Client: My target is the peptidase M10 serralysin C-terminal domain-containing protein from Brevundimonas sp. Leaf363, possibly just one domain of it: MTGKASSDTFVFTSTADSTVADSDRITDLNDTSDKIDFRQIDGDVNTAGVQGFTIVDSFSGHAGELVLSYDAGTDITSLTVDVNGDGQADMLVRLNGEHESFDRFLFGGG

My starting design is an antibody Fv, numbered sequentially along each chain: VH: EVQLVESGGGLVQPGGSLRLSCAASGFTLSNYETHWVRQAPGKGLEWVASIDLDRDITSYADSVKGRFTISADTSKNTAYLQMNSLRAEDTAVYYCARNDRRKGVKGYMAYWGQGTLVTVSS VL: DIQMTQSPSSLSASVGDRVTITCRASQSVITKLAWYQQKPGKAPKLLIYSASNLQSGVPSRFSGSRSGTDFTLTISSLQPEDFATYYCQQSFVVPFTFGQGTKVEIK

The two are predicted to dock like this:
């Protein structure tokens, strides 16, 4: 997915939109003006309703966690989530460039 | 200068208890994750426990869960590992370590203490 | 738990050699992989984080790379101070796990 120069919102409606095996790529994410919209993605499939996510450094085995990891060798930041608490990535989005401090998410549940 | 200094190791019989301390200087402990990692003589590294004071989360390796408790006293800038029901296989050098909180280094152990030896033997 | 398998368990090399150490994760850890160096009687030292990111103060002869669940540490021209044991570690999910180590010895 490629946004435009001013301000974009990148919308994902389910974990199936960007799987580990077939992940989407955002080529031009701007940390100060753009947003990533996960409001339609339930952060905890084991709880009724739609829950949000917490940005964490490492999965702890709790659902509703989101990890960002920048690899300088590829110049790609990997965005992953755990929605069922099994400590495995349930979704993968690749962001061109360094975005580990990105926090402009829109989350459900709140 | 960032420093971590472990203490409290020693010889203890199986079933016994010890409390290890990790005194931090040059930084405020509550701003970082603290980890305990152990190394049995002649063996590799094994993660033991972590504490994330910002999120009030503790985590433990299965091998120590229920027997060890990680904690911190922020007024003393010190982390602790309370080790109960010790077994011979707990014999190791115990290191405390801290993440870097820099971009891309979170959850990695960037700073380490010198280690303290725990020997569990009859 | 994610198993981290290093290869080889030991190797002998000469100063100036190119040394390659591999680490395989039993499942995806994305890029959440670190490499540490440990000398006898000393604490480990972080070399590489997030698969290929060089820690500050680490010489540029050290590099890391990833292909899927296979990770590689390379020392492009081995120096006398590089004889040590090297460990990989995943930090993707608790419990964090280390490889068994690779000892690099003087030939």

How does it sit?

Consultant: Every structure and outcome here is computed, not measured. VL CDR3 lies along the target's S58–S60 loop, with VL F92 and V94 hydrogen-bonding backbone to backbone with target F59. VL CDR1 and CDR2 cover the strand carrying target S69 and D71, while VH CDR3 reaches target D57, E98 and E100.

Client: Would you expect VL N53D to help it engage the target?

Consultant: No, it should hinder engagement badly. This CDR2 asparagine hydrogen-bonds to the backbone of target Y70 and A72, whereas aspartate holds no steady contact. Losing the amide donor and adding negative charge near target D71 are plausible causes.

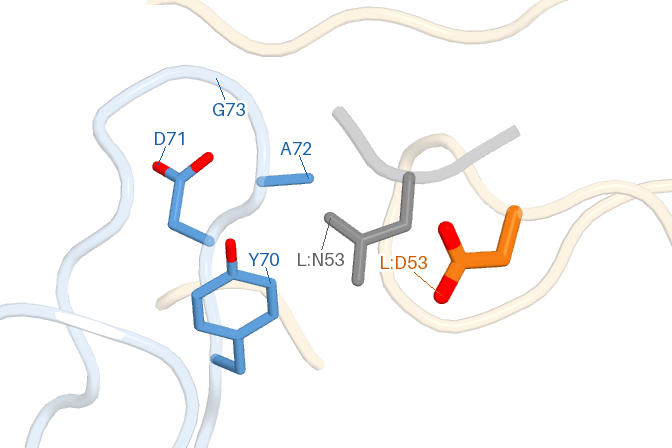
VL N53D near target Y70, D71 and A72, with the old side chain gray, the new one orange and target residues blue. Here and below, any dashes link polar atoms that lie close in one sampled model; the discussion ignores those that don't recur across predictions.

Client: Consider VL F92Y. Does it raise, lower or preserve binding?

Consultant: It lowers predicted binding sharply. Phenylalanine packs against target F59 and A89. Tyrosine keeps F59, reaches V67 and hydrogen-bonds to T80, but gives up A89. Its hydroxyl may fit this largely nonpolar patch poorly.

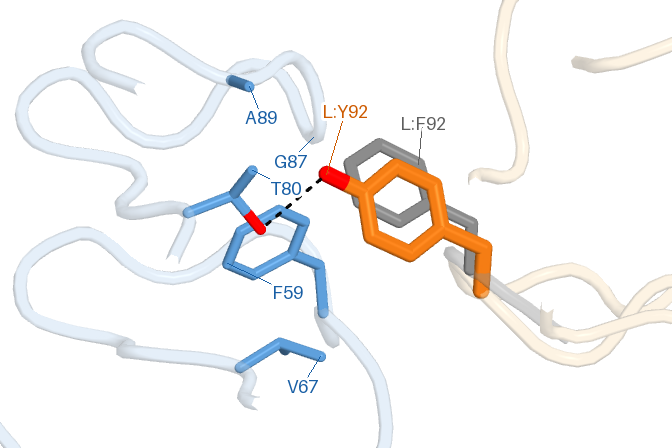
VL F92Y among target F59, V67, T80 and A89.

Client: Compared with the incumbent, does VL K32R improve binding?

Consultant: Yes, predicted binding improves, making this the new incumbent. Both CDR1 side chains hydrogen-bond to the backbone of target D57. Arginine gives up packing on V67 but adds bonds to S58 and S69, so its extra donors probably help bridge loop and strand.

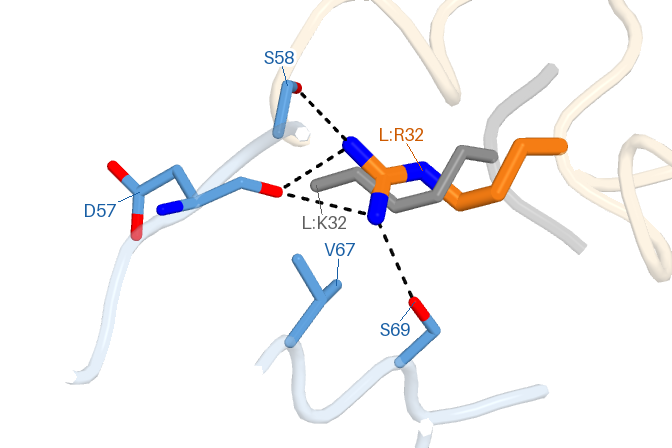
VL K32R with target D57, S58, V67 and S69.

Client: Does VL S28Y/T31V/R32Y make it a weaker binder?

Consultant: Yes, far weaker in the prediction, with no reliable pose. VL S28 and T31 make little contact in the incumbent, so I suspect the loss of VL R32's hydrogen bonds, but the substitutions can't be separated.

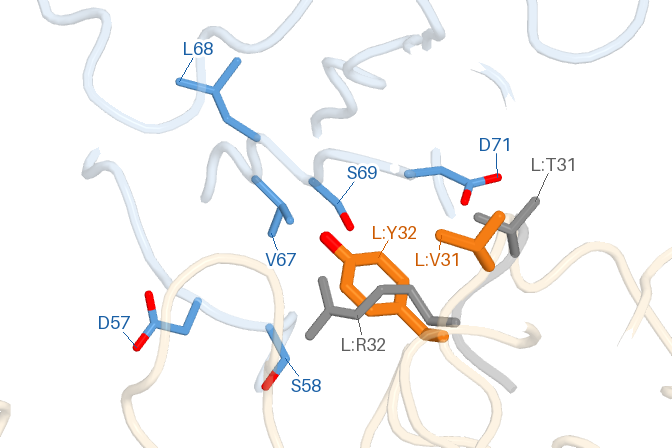
VL R32Y and T31V near target D57, S58, S69 and D71.

Client: Before I order VL F92A, does it hurt binding?

Consultant: Yes, predicted binding suffers greatly. The backbone bond to target F59 survives, but packing against F59, T80 and A89 disappears. A methyl group apparently cannot fill the ring's place.

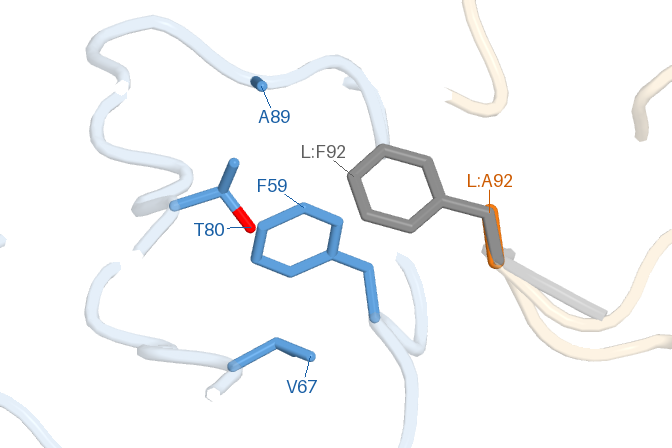
VL F92A facing target F59, T80 and A89.

Client: Would you expect VH G107S to help?

Consultant: Yes, it should help, and it joins VL K32R in the incumbent. Neither residue contacts the target steadily here, so contacts don't explain the gain. Serine may restrict the flexibility of VH CDR3.

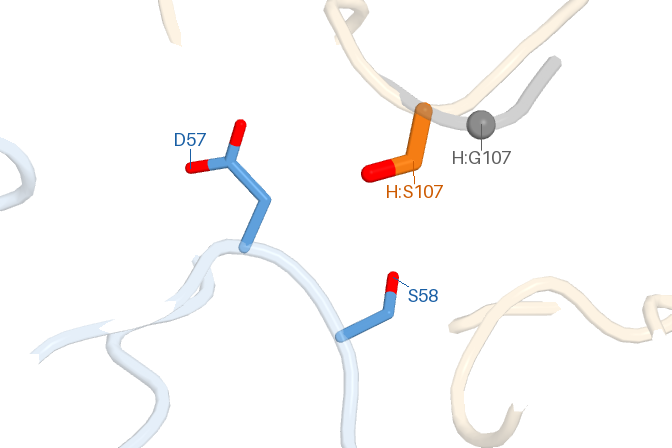
VH G107S near target D57 and S58.

Client: What does VH K106G do to binding?

Consultant: It lowers predicted binding a great deal. The lysine only grazes target E100, and the glycine only grazes D57. However, the pose shifts, and VH R55 swaps its salt bridge from target D57 to E65. A looser CDR3, or less positive charge beside an acidic surface, could be responsible.

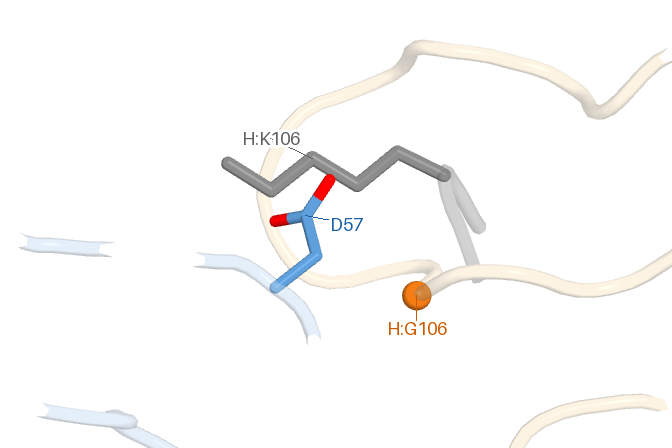
VH K106G near target D57, with the old binder laid onto the new pose.

Client: Does VH V105R/K106G with VL V94K improve on the incumbent?

Consultant: No, predicted binding declines steeply. VH R105 just brushes target E100, and VL K94 keeps the backbone bond to F59. VH R55 switches partners as with K106G alone, and the other substitutions don't rescue that loss.

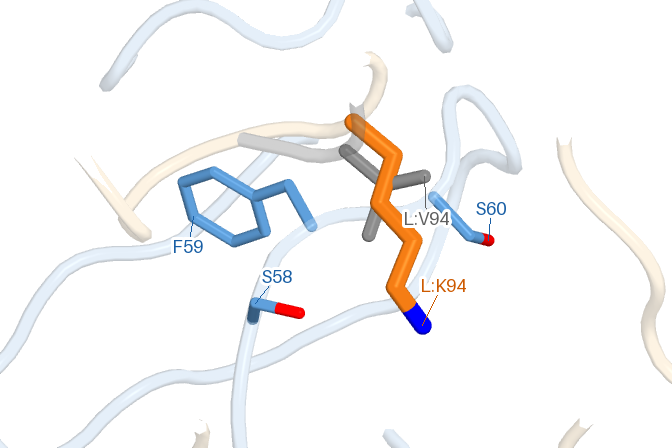
VL V94K beside target S58, F59 and S60.

Client: Does VH V105R alone weaken binding?

Consultant: Yes, it is predicted to be weaker. Valine has no steady contact, while arginine forms a salt bridge with target E100 and a backbone bond to D57. Yet VH R55 loses its salt bridge to D57, so the new contacts may come at a cost elsewhere.

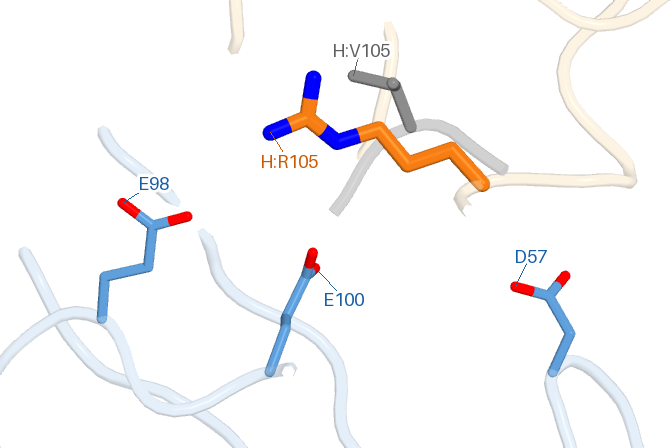
VH V105R near target D57, E98 and E100, with the old binder laid onto the new pose.

Client: Before VL F92M goes on the order sheet, does it hurt?

Consultant: Yes, predicted binding suffers, though less than with alanine or tyrosine. Methionine retains packing on target F59 and T80 but misses A89. A flexible nonpolar chain seems only a partial replacement for the flat ring.

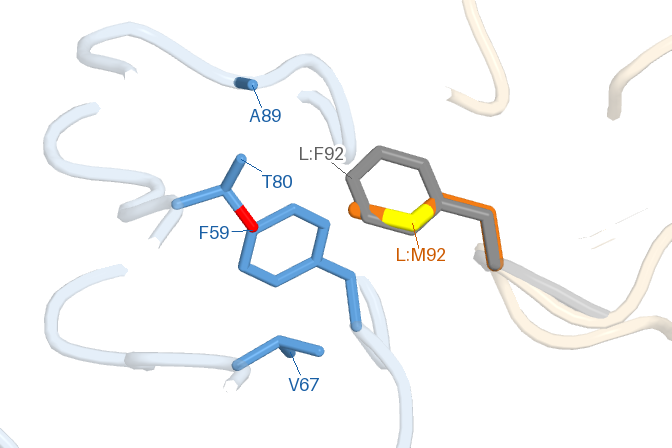
VL F92M among target F59, V67, T80 and A89.

Client: Should VH G104R help engagement?

Consultant: No, it should hinder it severely. Glycine's backbone hydrogen-bonds to target E100, while arginine merely skims D57, E98 and E100. Despite the complementary charge, this part of CDR3 may need glycine's small size or backbone freedom.

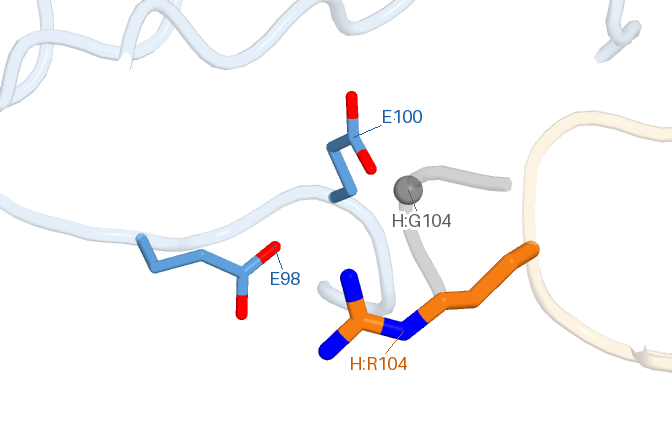
VH G104R beside target E98 and E100.

Client: Consider VH R101G with VL F92I/V94L. Which way does binding move?

Consultant: Far down, by prediction. VH position 101 has no steady contact either way, and VL L94 adds packing on target S60. VL I92 keeps F59 but loses T80 and A89. That echoes the other replacements there, though it isn't isolated.

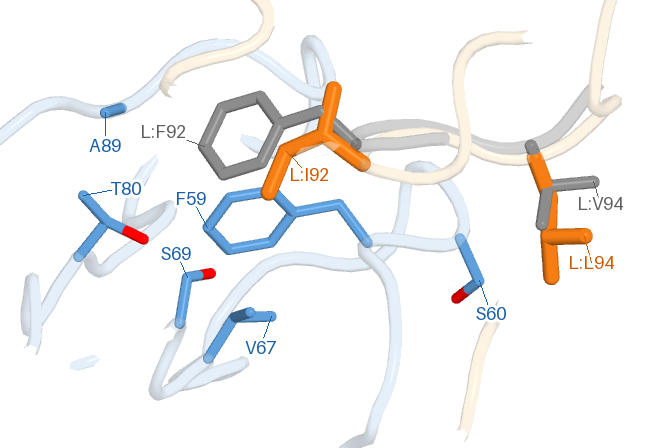
VL F92I and V94L near target F59, S60, T80 and A89.

Client: Is VL F96W an improvement on the incumbent?

Consultant: No, predicted binding is on a par, so the incumbent stays. Phenylalanine packs against target S58, whereas tryptophan hydrogen-bonds to it. VL R32 loses its own bond to that serine, so the exchange may cancel out.

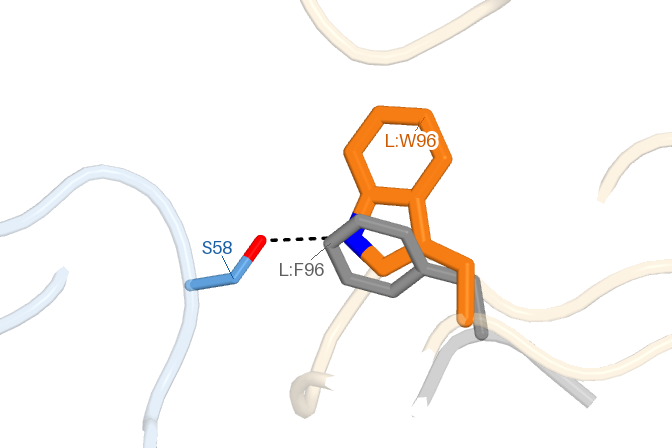
VL F96W beside target S58.

Client: Does VH R55T/R101W with VL N53Y weaken binding?

Consultant: Yes, predicted binding is much weaker, and no pose is dependable. The design removes VH R55's salt bridge to target D57 and the VL asparagine that now bonds to target D71 and the G73 backbone. Either could matter, as could the bulky tryptophan.

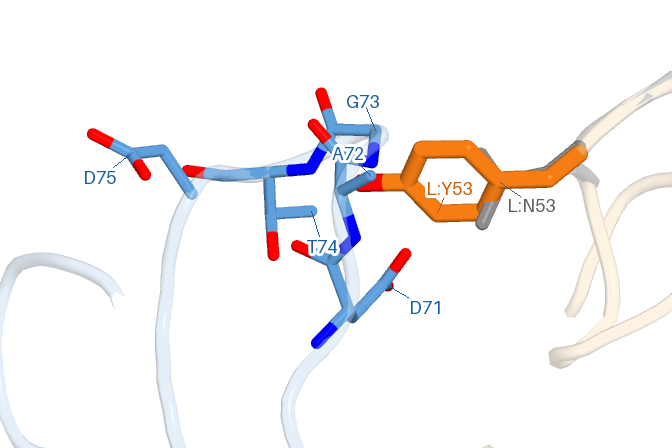
VL N53Y near target D71, A72 and G73, with the variant laid onto the earlier design's pose.

Client: Before I order VL I30F/R32K/V94K, does it hurt binding?

Consultant: No, it is predicted to help, and it becomes the incumbent. Where isoleucine hardly reaches the target, VL F30 packs on target S78, T80 and L92. The restored VL K32 bonds to the backbone of target D57 and L68, and VL K94 adds packing on S60.

The pose shifts too. VH R55 pairs with target E65, and VH E33 and D52 no longer sit close to the like-charged target D57. Better coverage of the strands and less repulsion are plausible reasons, but no single substitution can take the credit.

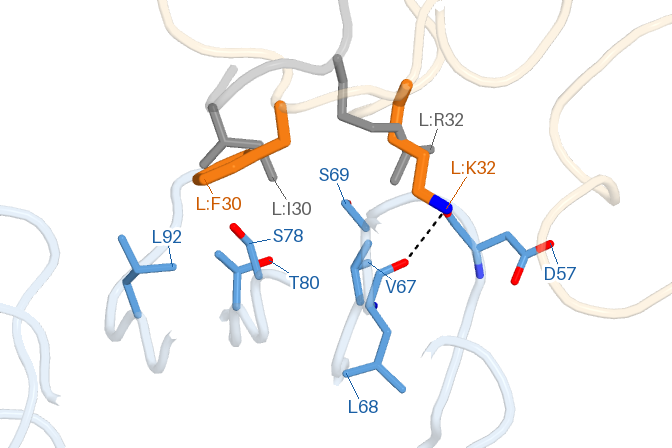
VL R32K and I30F with target D57, L68, S78, T80 and L92.

Client: Would you expect VH R55I/G104I with VL F30T to help?

Consultant: No, it should hinder engagement greatly, and the pose becomes uncertain. It removes the salt bridge to target E65, the ring against L92, and the glycine whose backbone now bonds to D57. Their shares of the loss are unclear.

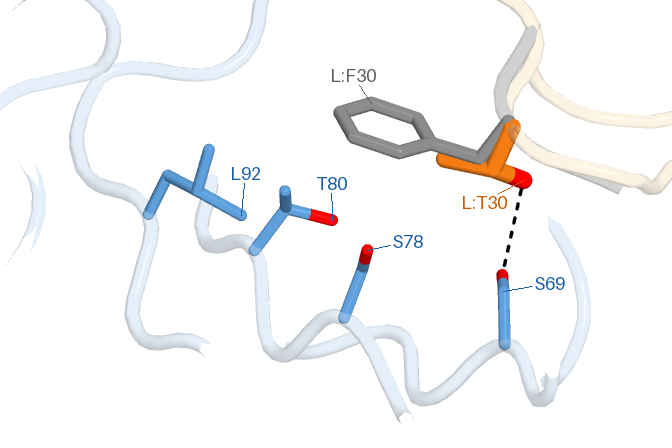
VL F30T facing target S69, S78, T80 and L92.

Client: Does VL Q27Y raise, lower or preserve binding?

Consultant: It preserves predicted binding, and the incumbent stands. This CDR1 glutamine hydrogen-bonds to target Q88, which tyrosine scarcely touches. That bond appears dispensable.

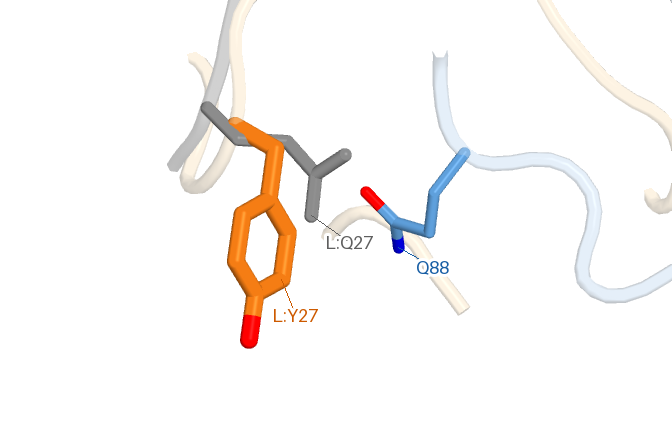
VL Q27Y beside target Q88.

Client: Does VL T31M improve on the incumbent?

Consultant: No, predicted binding is about level, so it isn't kept. Threonine bonds to the backbone of target Y70 and packs on Y70 and D71. Methionine keeps the D71 packing and bonds through its own backbone to S69, which seems a fair trade.

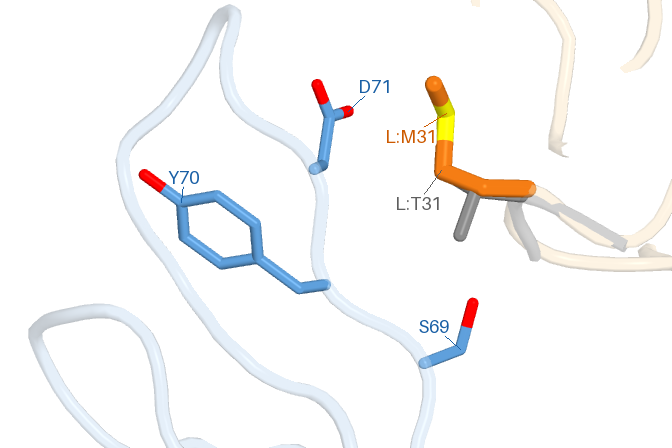
VL T31M along target S69, Y70 and D71.

Client: Which design comes out best overall?

Consultant: The one carrying VH G107S and VL I30F/V94K, with VL position 32 back to lysine: VH: EVQLVESGGGLVQPGGSLRLSCAASGFTLSNYETHWVRQAPGKGLEWVASIDLDRDITSYADSVKGRFTISADTSKNTAYLQMNSLRAEDTAVYYCARNDRRKGVKSYMAYWGQGTLVTVSS VL: DIQMTQSPSSLSASVGDRVTITCRASQSVFTKLAWYQQKPGKAPKLLIYSASNLQSGVPSRFSGSRSGTDFTLTISSLQPEDFATYYCQQSFVKPFTFGQGTKVEIK

Its predicted binding is far better than the starting design's, and its modelled interface is confident. VH S107 now hydrogen-bonds to target S58 and the D57 backbone.

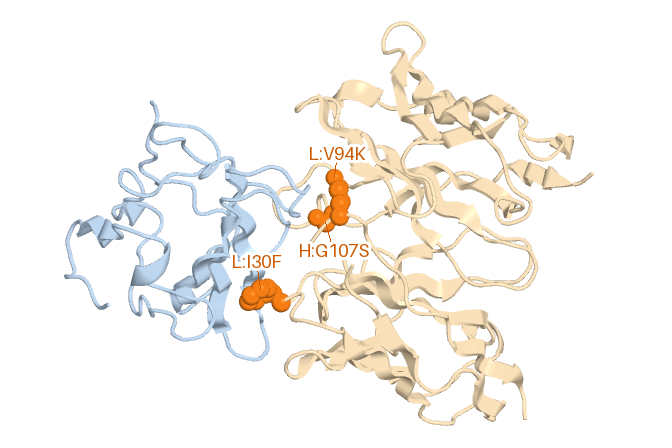
The final complex, with the target pale blue, the binder pale orange and side chains that differ from the start as orange spheres.

Client: So what does this target want from a binder?

Consultant: The predictions favor a close grip on the target's D57–S60 loop and the neighboring strands. VL positions 92 and 94 pair with the F59 backbone, and 92 does best as phenylalanine, probably for its flat, nonpolar ring. VL 32 suits lysine or arginine, donating a hydrogen bond to the D57 backbone. VL F30 against the strands and VL K94 beside S60 are favored as part of a combination, while VL 27, 31 and 96 each tolerate the alternative tried.

In VH, they favor G104, V105, K106 and S107, whose stretch of CDR3 hydrogen-bonds around target D57. VH R55 supplies a salt bridge to E65, though its value is never isolated.

They argue against aspartate at VL 53, a smaller or more polar residue at VL 92, glycine at VH 106, and arginine at VH 104 or 105. Even on this acidic surface, positive charge seems useful only where it fits.